# Designing a minibinder for a putative lactose-specific phosphotransferase enzyme IIA component from Amygdalobacter

Target sequence: MDDLELIFCQIIAQAGTAKSNYIEAMRCAREADFAKAESLINEANPAFMKAHEAHRELLVKEADGEKIPFSLLLMHAEDQLNSAEIFKTISEETLATMCTLLAKK

Starting binder: DKKDKDKKDKDKKSKKDKKKLSKKKAEILAEIVIAAAKIIARIAKSGGSSPASLLLIRVYLDTLQDLFILAKRLLNNN

Predicted starting complex, target first:
């Protein structure tokens, strides 16, 4: 396994960790457990940043003239990083929405 | 003697590179195991039958499948 494949695996694994926490945060927000929802988002953010930093390593390699070959693993890593970013936004908006709605009642 | 020393130096550098790669591989595998364990626990806790609960369970299962595929890949490419 070469260094590029390890970077792809790191992106997918860290993105998966982040997504799992963001999703669980949304579940907690639905149950009005806002403290736990916020804690899960705060736990997810470092994993998301690790995935993003691993992806940045690919950008640096390409900027240095290295050609990053296409592979299904690379495309999956890109998809999972993007998915994790979407779930980050959705979990944050879900928590904010639930807090606003329940504070009104 | 000189040829043997140059071969020994190349072997030492290659062994050091393998050890660094193996350590990074082990770190990623540990992260995968921890993530999978958390997801399994969250799936086991999920007993709801609502459409929203089913969507979340499906995403957890897809993520867990990814993690198992990655673990298999890391272990088979030692």
């Amino acid at each position: 396994m070469d260094d590029l494949e390890l970077i792809f695996c790191q992106i997918i694994a860290q993105a998966g960790t982040a997504k799992s926490n963001y999703i669980e945060a949304m579940r907690c927000a639905r149950e009005a457990d806002f403290a736990k929802a916020e804690s899960l988002i705060n736990e997810a953010n470092p994993a998301f940043m690790k995935a993003h930093e691993a992806h940045r390593e690919l950008l640096v390699k390409e900027a240095d003239g290295e050609k990053i070959p296409f592979s299904l693993l690379l495309m999956h890593a890109e998809d999972q990083l993007n998915s994790a970013e979407i779930f980050k936004t959705i979990s944050e908006e879900t928590l904010a929405t639930m807090c606003t709605l329940l504070a009104k009642k | 003697d000189k040829k043997d020393k140059d071969k020994k130096d190349k072997d030492k550098k290659s062994k050091k590179d393998k050890k660094k790669l193996s350590k990074k591989k082990a770190e990623i595998l540990a992260e995968i195991v921890i993530a999978a364990a958390k997801i399994i626990a969250r799936i086991a806790k999920s007993g709801g039958s609502s459409p929203a609960s089913l969507l979340l369970i499906r995403v957890y299962l897809d993520t867990l499948q990814d993690l198992f595929i990655l673990a298999k890949r890391l272990l088979n490419n030692n």

All structures and outcomes here are computed predictions, with no experiment to confirm them.

## Variant 1

Q: Binder Lys24 touches target Asp3 and Leu6, Glu31 and Ser46 hydrogen-bond to target Gln14 and Arg27 respectively, and Ser53 grazes target Arg30. With tyrosine in place of Lys24, aspartate for Glu31, methionine for Ser46 and asparagine for Ser53, do we lose predicted affinity?

A: Yes, it falls, and no reliable pose emerges. Losing polar contacts may be responsible. The starting binder remains the parent sequence, the best so far.

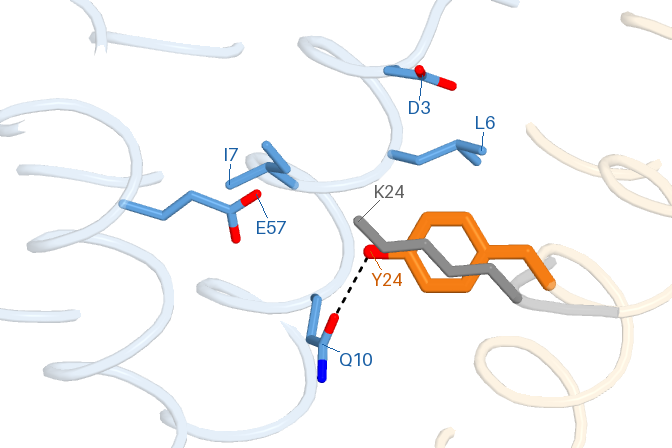
Tyrosine in place of Lys24 near target Asp3 and Leu6, with the old side chain gray, the new orange and the target blue. Each close-up shows one of several predicted models, with close polar atoms joined by dashes; the text goes by what most predictions agree on, which may be fewer bonds.

## Variant 2

Q: Binder Leu56 rests against target Ile23 and Arg27, and Tyr60 meets target Ser20, Ile23 and Glu24. What's the verdict on glutamate in place of Leu56 and glutamine in place of Tyr60?

A: Favourable: predicted binding improves, and this becomes the parent sequence. Glu56 still touches target Ile23 and adds a salt bridge to Arg30, while Gln60 hydrogen-bonds to target Ser20. Both plausibly suit this partly polar patch.

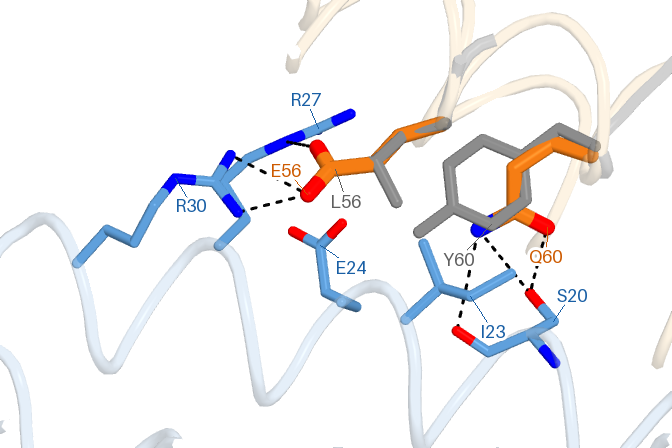
Binder Glu56 and Gln60 with target Ser20, Ile23 and Arg30.

## Variant 3

Q: Binder Ile28 contacts target Leu6 and Gln10, Glu56 target Ile23 and Arg30, and Leu67 target Ala13; Leu74 skims target Leu6 and Cys9. Does valine in place of Ile28, with methionine for Glu56 and Leu67 and arginine for Leu74, sacrifice binding strength?

A: Yes, in the prediction. Val28 adds target Cys9, Met67 adds target Ile12 and Arg74 pairs with target Asp2. Losing Glu56's salt bridge and some packing elsewhere may outweigh these gains.

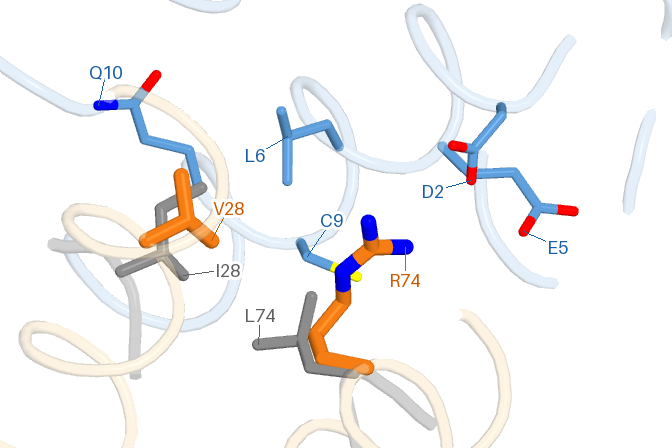
Binder Val28 and Arg74 with target Asp2, Leu6 and Cys9.

## Variant 4

Q: Binder Asp66 touches target Ile12 and hydrogen-bonds to His76; Leu70 covers target Cys9, Ile12 and Ala13. Would I regret ordering leucine in place of Asp66 and isoleucine in place of Leu70?

A: Not really; predicted binding is about unchanged, and the parent sequence stays. Leu66 gives up the hydrogen bond but reaches target Gln80, and Ile70 loses target Ala13. The gains and losses may cancel.

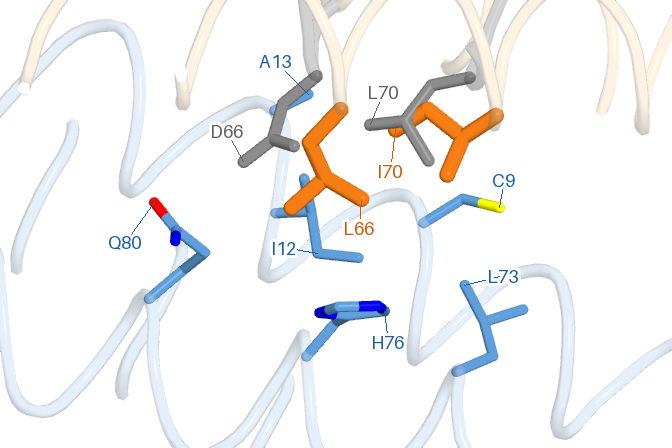
Binder Leu66 and Ile70 with target Ile12, His76 and Gln80.

## Variant 5

Q: Binder Lys25 and Ile28 touch target Leu6, Ile28 also meets target Gln10, Ala52 grazes target Arg30, and Arg73 contacts target Glu5 and Leu73. Threonine in place of Lys25, methionine for Ile28, phenylalanine for Ala52 and lysine for Arg73 would impair recognition. True?

A: True, as modelled. Lys73 keeps a salt bridge to target Glu5, but Thr25 and Phe52 find no lasting partner and Met28 shifts toward target Cys9. Reduced packing on target Leu6 may contribute.

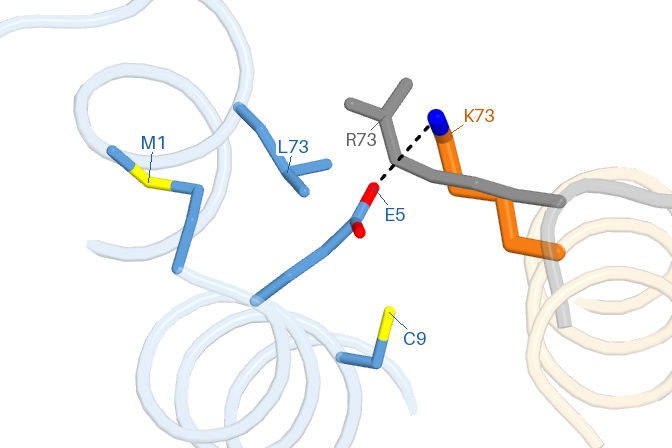
Lysine in place of Arg73 near target Glu5 and Leu73.

## Variant 6

Q: Binder Asn77, in the terminal loop, brushes target Met1. How would you characterise the effect of serine in place of Asn77?

A: Neutral: predicted binding is essentially unaltered, and the mutation is not kept. Ser77 lies against target Met1, a peripheral contact that probably matters little.

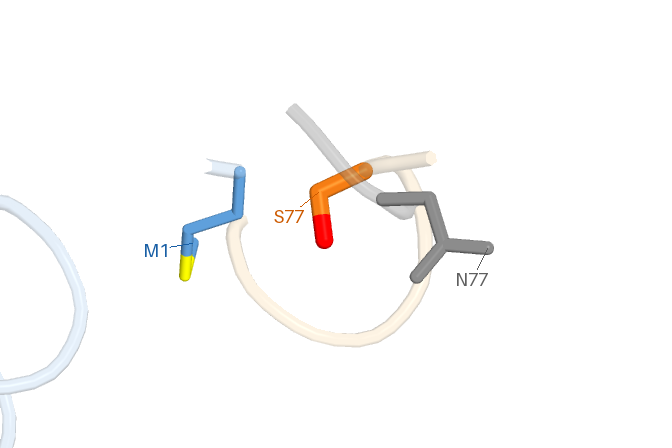
Serine in place of Asn77 beside target Met1.

## Variant 7

Q: Binder Arg73 forms a salt bridge with target Glu5 and touches target Leu73. With only lysine in place of Arg73, do we lose affinity?

A: No, predicted affinity holds, and the parent sequence stays. Lys73 retains both partners and adds target Met1. Variant 5's decline therefore probably involves its other mutations.

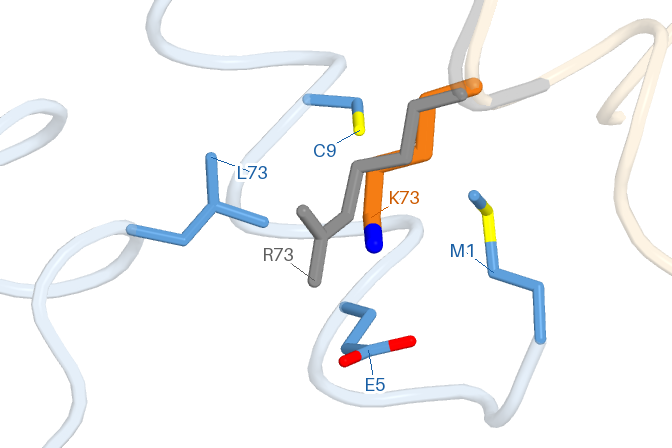
Lysine in place of Arg73 with target Met1, Glu5 and Leu73.

## Variant 8

Q: Binder Ile28 touches target Leu6 and Gln10, and Ile32 sits on target Ala13. What's the verdict on alanine in place of Ile28 and glutamate in place of Ile32?

A: Strongly unfavourable, with much weaker predicted binding and no dependable pose. Alanine likely leaves a gap, while glutamate would press a charge against a nonpolar spot.

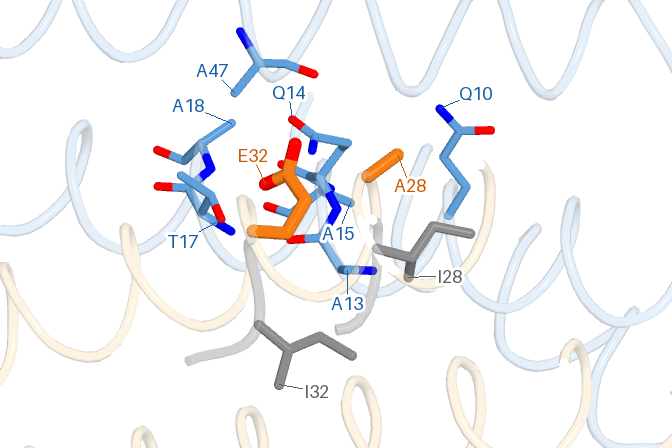
Binder Ala28 and Glu32, overlaid on the parent's pose, near target Gln10 and Ala13.

## Variant 9

Q: Binder Ile28 leans on target Leu6 and Gln10. Does leucine in place of Ile28 sacrifice binding strength?

A: No, computed strength improves, giving a new parent sequence. Leu28 trades target Leu6 for Cys9 and keeps Gln10. The two side chains are equal in size and similarly hydrophobic, so shape is the likely advantage.

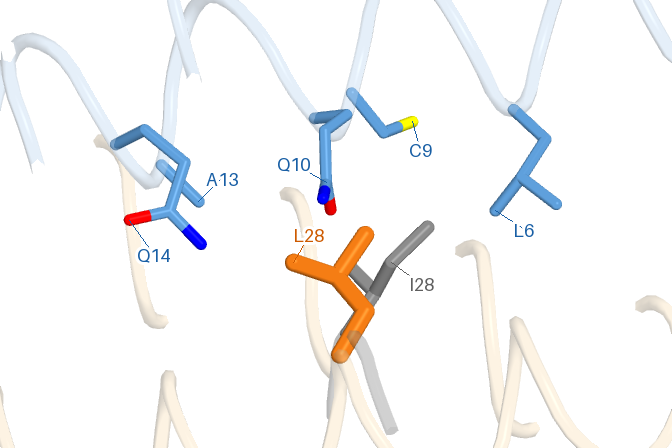
Leucine in place of Ile28 with target Leu6, Cys9 and Gln10.

## Variant 10

Q: Binder Ser53 has no regular partner, Thr63 touches target Gly16, Leu70 covers target Cys9, Ile12 and Ala13, and Asn77 meets target Met1. Would I regret ordering aspartate in place of Ser53, isoleucine for Thr63, valine for Leu70 and serine for Asn77?

A: No, predicted binding improves, and all four enter the parent sequence. Asp53 pairs with target Arg27, and Ile63 spreads over target Gly16, Lys19 and Ser20. Val70 keeps target Cys9 and Ile12, and Ser77 keeps target Met1. Glycine's lack of a side chain may leave room for isoleucine, though no single mutation can be credited.

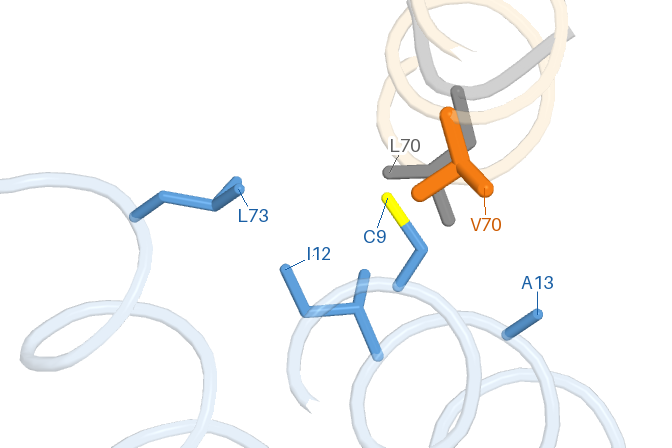
Valine in place of Leu70 near target Cys9, Ile12 and Ala13.

## Variant 11

Q: Binder Val70 sits against target Cys9 and Ile12. Isoleucine in place of Val70 would impair recognition. True?

A: Not true; modelled recognition stays steady, and valine remains. Ile70 also reaches target Ala13, so the site seems to accommodate an extra carbon without rewarding it.

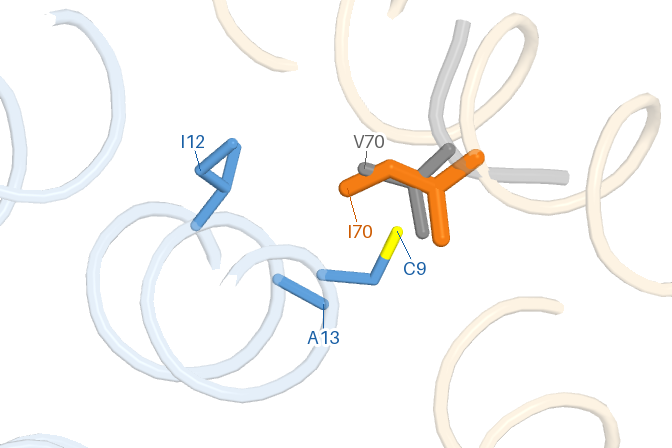
Isoleucine in place of Val70 with target Cys9, Ile12 and Ala13.

## Variant 12

Q: Binder Val70 touches target Cys9 and Ile12, and Arg73 contacts target Glu5, Cys9 and Leu73. How would you characterise tyrosine in place of Val70 with isoleucine in place of Arg73?

A: Very unfavourable: predicted binding suffers badly. Tyr70 retains only target Cys9, and Ile73 only target Leu73. Binder Leu28 and Ile32 lose packing too, suggesting that the ring wedges the surfaces apart.

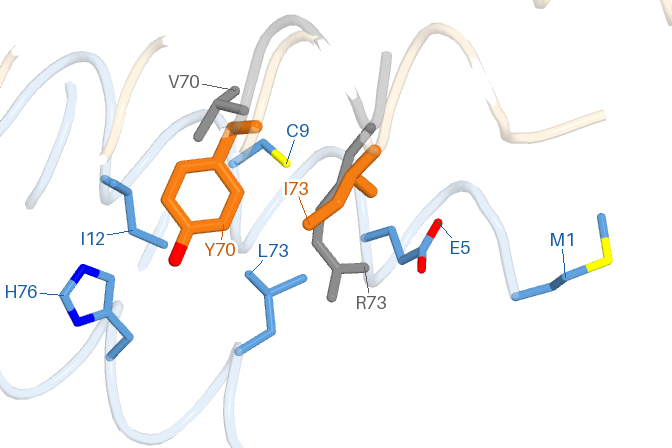
Binder Tyr70 and Ile73 near target Cys9, Ile12 and Leu73.

## Variant 13

Q: Binder Asp9 makes no consistent target contact. With glycine in place of Asp9, do we lose affinity?

A: No, expected affinity is about the same, and the parent sequence stays. Glycine often destabilises helices, but this position is away from the interface and gains no contact.

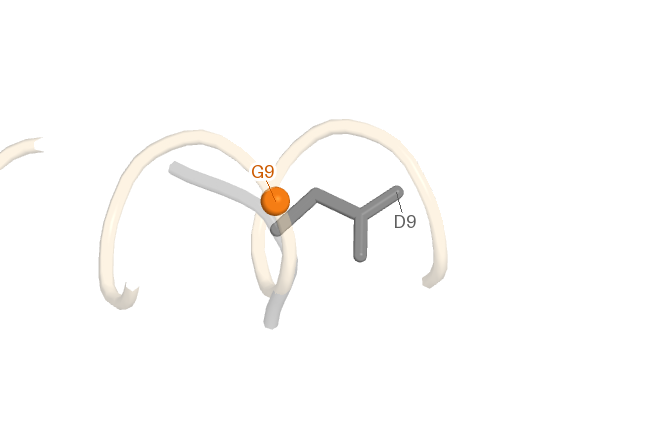
Glycine in place of Asp9, with no target residue near enough to draw.

## Variant 14

Q: Binder Leu28 touches target Cys9 and Gln10, Leu67 target Ala13, Arg73 target Glu5, Cys9 and Leu73, and Leu74 target Met1. What's the verdict on glutamate in place of Leu28, methionine for Leu67, glutamine for Arg73 and serine for Leu74?

A: Unfavourable, with far weaker predicted binding and no trustworthy pose. Making two packing leucines polar is a plausible cause.

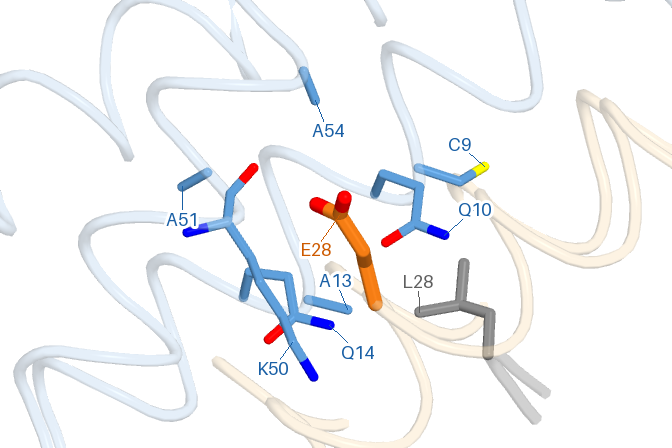
Glutamate in place of Leu28, overlaid on the parent's pose, near target Cys9 and Gln10.

## Variant 15

Q: Binder Asp53 pairs with target Arg27, and Ser77 touches target Met1. Does alanine in place of Asp53, with asparagine in place of Ser77, sacrifice binding strength?

A: No, predicted strength is preserved, and neither is adopted. Ala53 loses the salt bridge and Asn77 just grazes target Glu5. This suggests variant 10 owes more to positions 63 and 70.

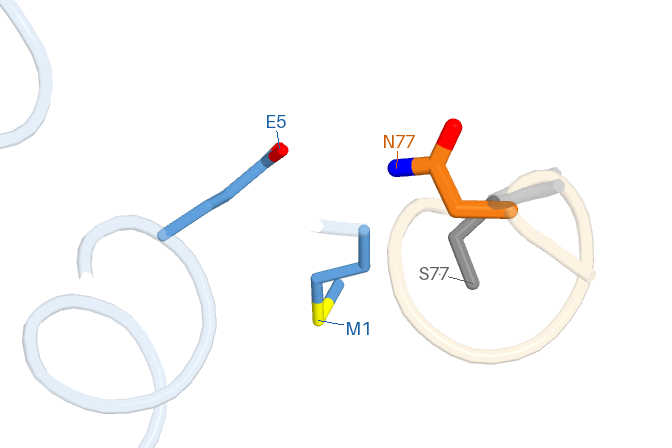
Asparagine in place of Ser77 near target Met1 and Glu5.

## Variant 16

Q: Binder Ile39 touches target Ser20, Ala52 skims target Arg30, Arg73 meets target Glu5, Cys9 and Leu73, and Leu74 target Met1. Would I regret ordering threonine in place of Ile39 and Ala52, serine for Arg73 and isoleucine for Leu74?

A: Probably; predicted binding gets much worse, and the pose is uncertain. Smaller, polar side chains at 39 and 73 may remove too much packing.

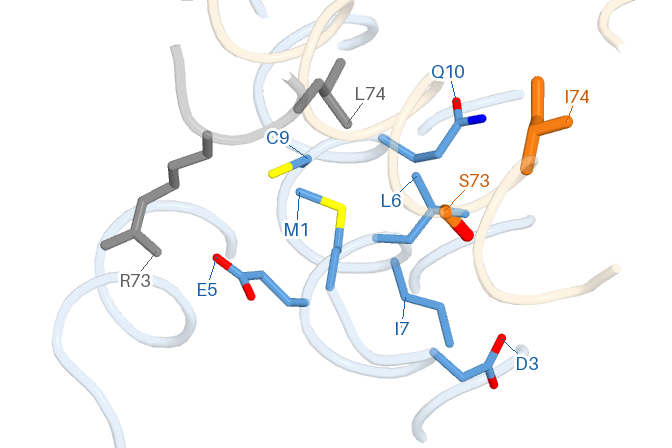
Binder Ser73 and Ile74, overlaid on the parent's pose, near target Met1, Glu5 and Cys9.

## Variant 17

Q: Binder Arg73 pairs with target Glu5 and lies against target Cys9 and Leu73. Isoleucine in place of Arg73, alone, would impair recognition. True?

A: Not true; predicted recognition barely moves, and arginine stays. Ile73 touches all three partners, so packing can apparently replace the salt bridge. That implicates tyrosine, alone or in combination, in variant 12's large loss.

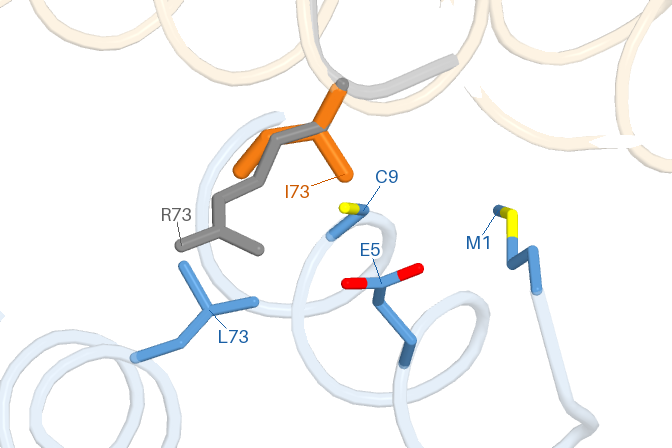
Isoleucine in place of Arg73 with target Glu5, Cys9 and Leu73.

## Variant 18

Q: Binder Ala35 touches target Thr17, Lys38 target Glu43, Val70 target Cys9 and Ile12, and Leu74 target Met1. How would you characterise valine in place of Ala35, arginine for Lys38, serine for Val70 and alanine for Leu74?

A: Markedly unfavourable: computed binding drops steeply. Val35 and Arg38 keep their partners, but Ser70 loses target Ile12 and Ala74 loses steady contact. Thinner hydrophobic packing is the likely cost.

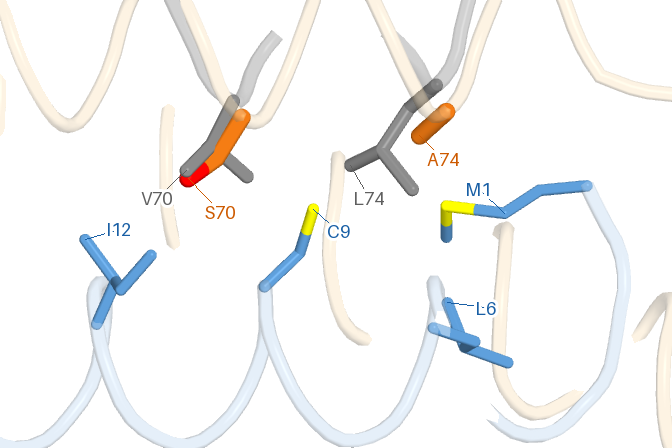
Binder Ser70 and Ala74 near target Met1, Cys9 and Ile12.

## Variant 19

Q: Binder Leu28 touches target Cys9 and Gln10, and Ala35 target Thr17. Lys45 pairs with target Glu24 near target Lys36, and Ile63 covers target Gly16, Lys19 and Ser20. With tyrosine in place of Leu28, leucine for Ala35 and arginine for Lys45 and Ile63, do we lose affinity?

A: Yes, predicted affinity falls sharply, and no convincing pose forms. Larger side chains may crowd the interface, and Arg63 could repel target Lys19.

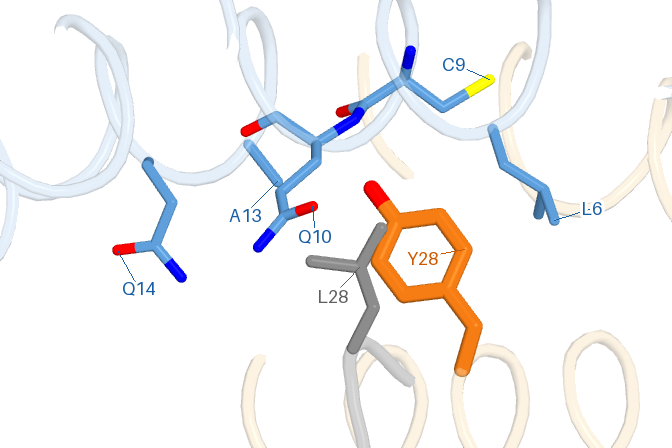
Tyrosine in place of Leu28 near target Cys9, Gln10 and Ala13.

## The best design

Variant 10 is the best overall, with a confidently modelled interface and far better predicted binding than the start. It carries Leu28, Asp53, Glu56, Gln60, Ile63, Val70 and Ser77.

Final binder: DKKDKDKKDKDKKSKKDKKKLSKKKAELLAEIVIAAAKIIARIAKSGGSSPADLLEIRVQLDILQDLFIVAKRLLNSN

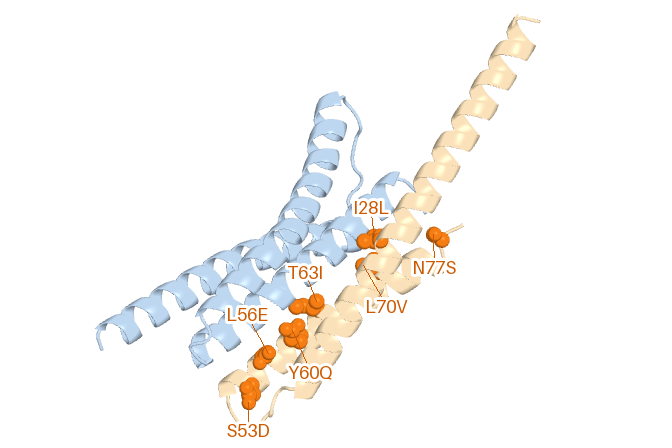
The final complex, with the target pale blue, the binder pale orange and the changed side chains as orange spheres.

## What this target wants

The predictions favor two helices laying aliphatic side chains along the target from Cys9 to Ile23. Leucine at binder position 28 has the clearest support. Valine or isoleucine suits position 70, while binder Ile32 and Leu67 cover target Ala13 and Ile63 lies over target Gly16.

Around this core, they favor binder Glu56 and Gln60 together, facing target Arg27 or Arg30 and Ser20. The final model also pairs binder Glu31, Lys38 and Arg42 with target Gln14, Glu43 and Asn21, respectively. Binder position 73 accepts arginine, lysine or isoleucine, and positions 53 and 77 appear forgiving.

They disfavor charges at binder positions 28, 32 and 63, tyrosine at 28 or 70, and very small side chains at 28, 70 and 74, although each of these warnings comes from variants with several mutations.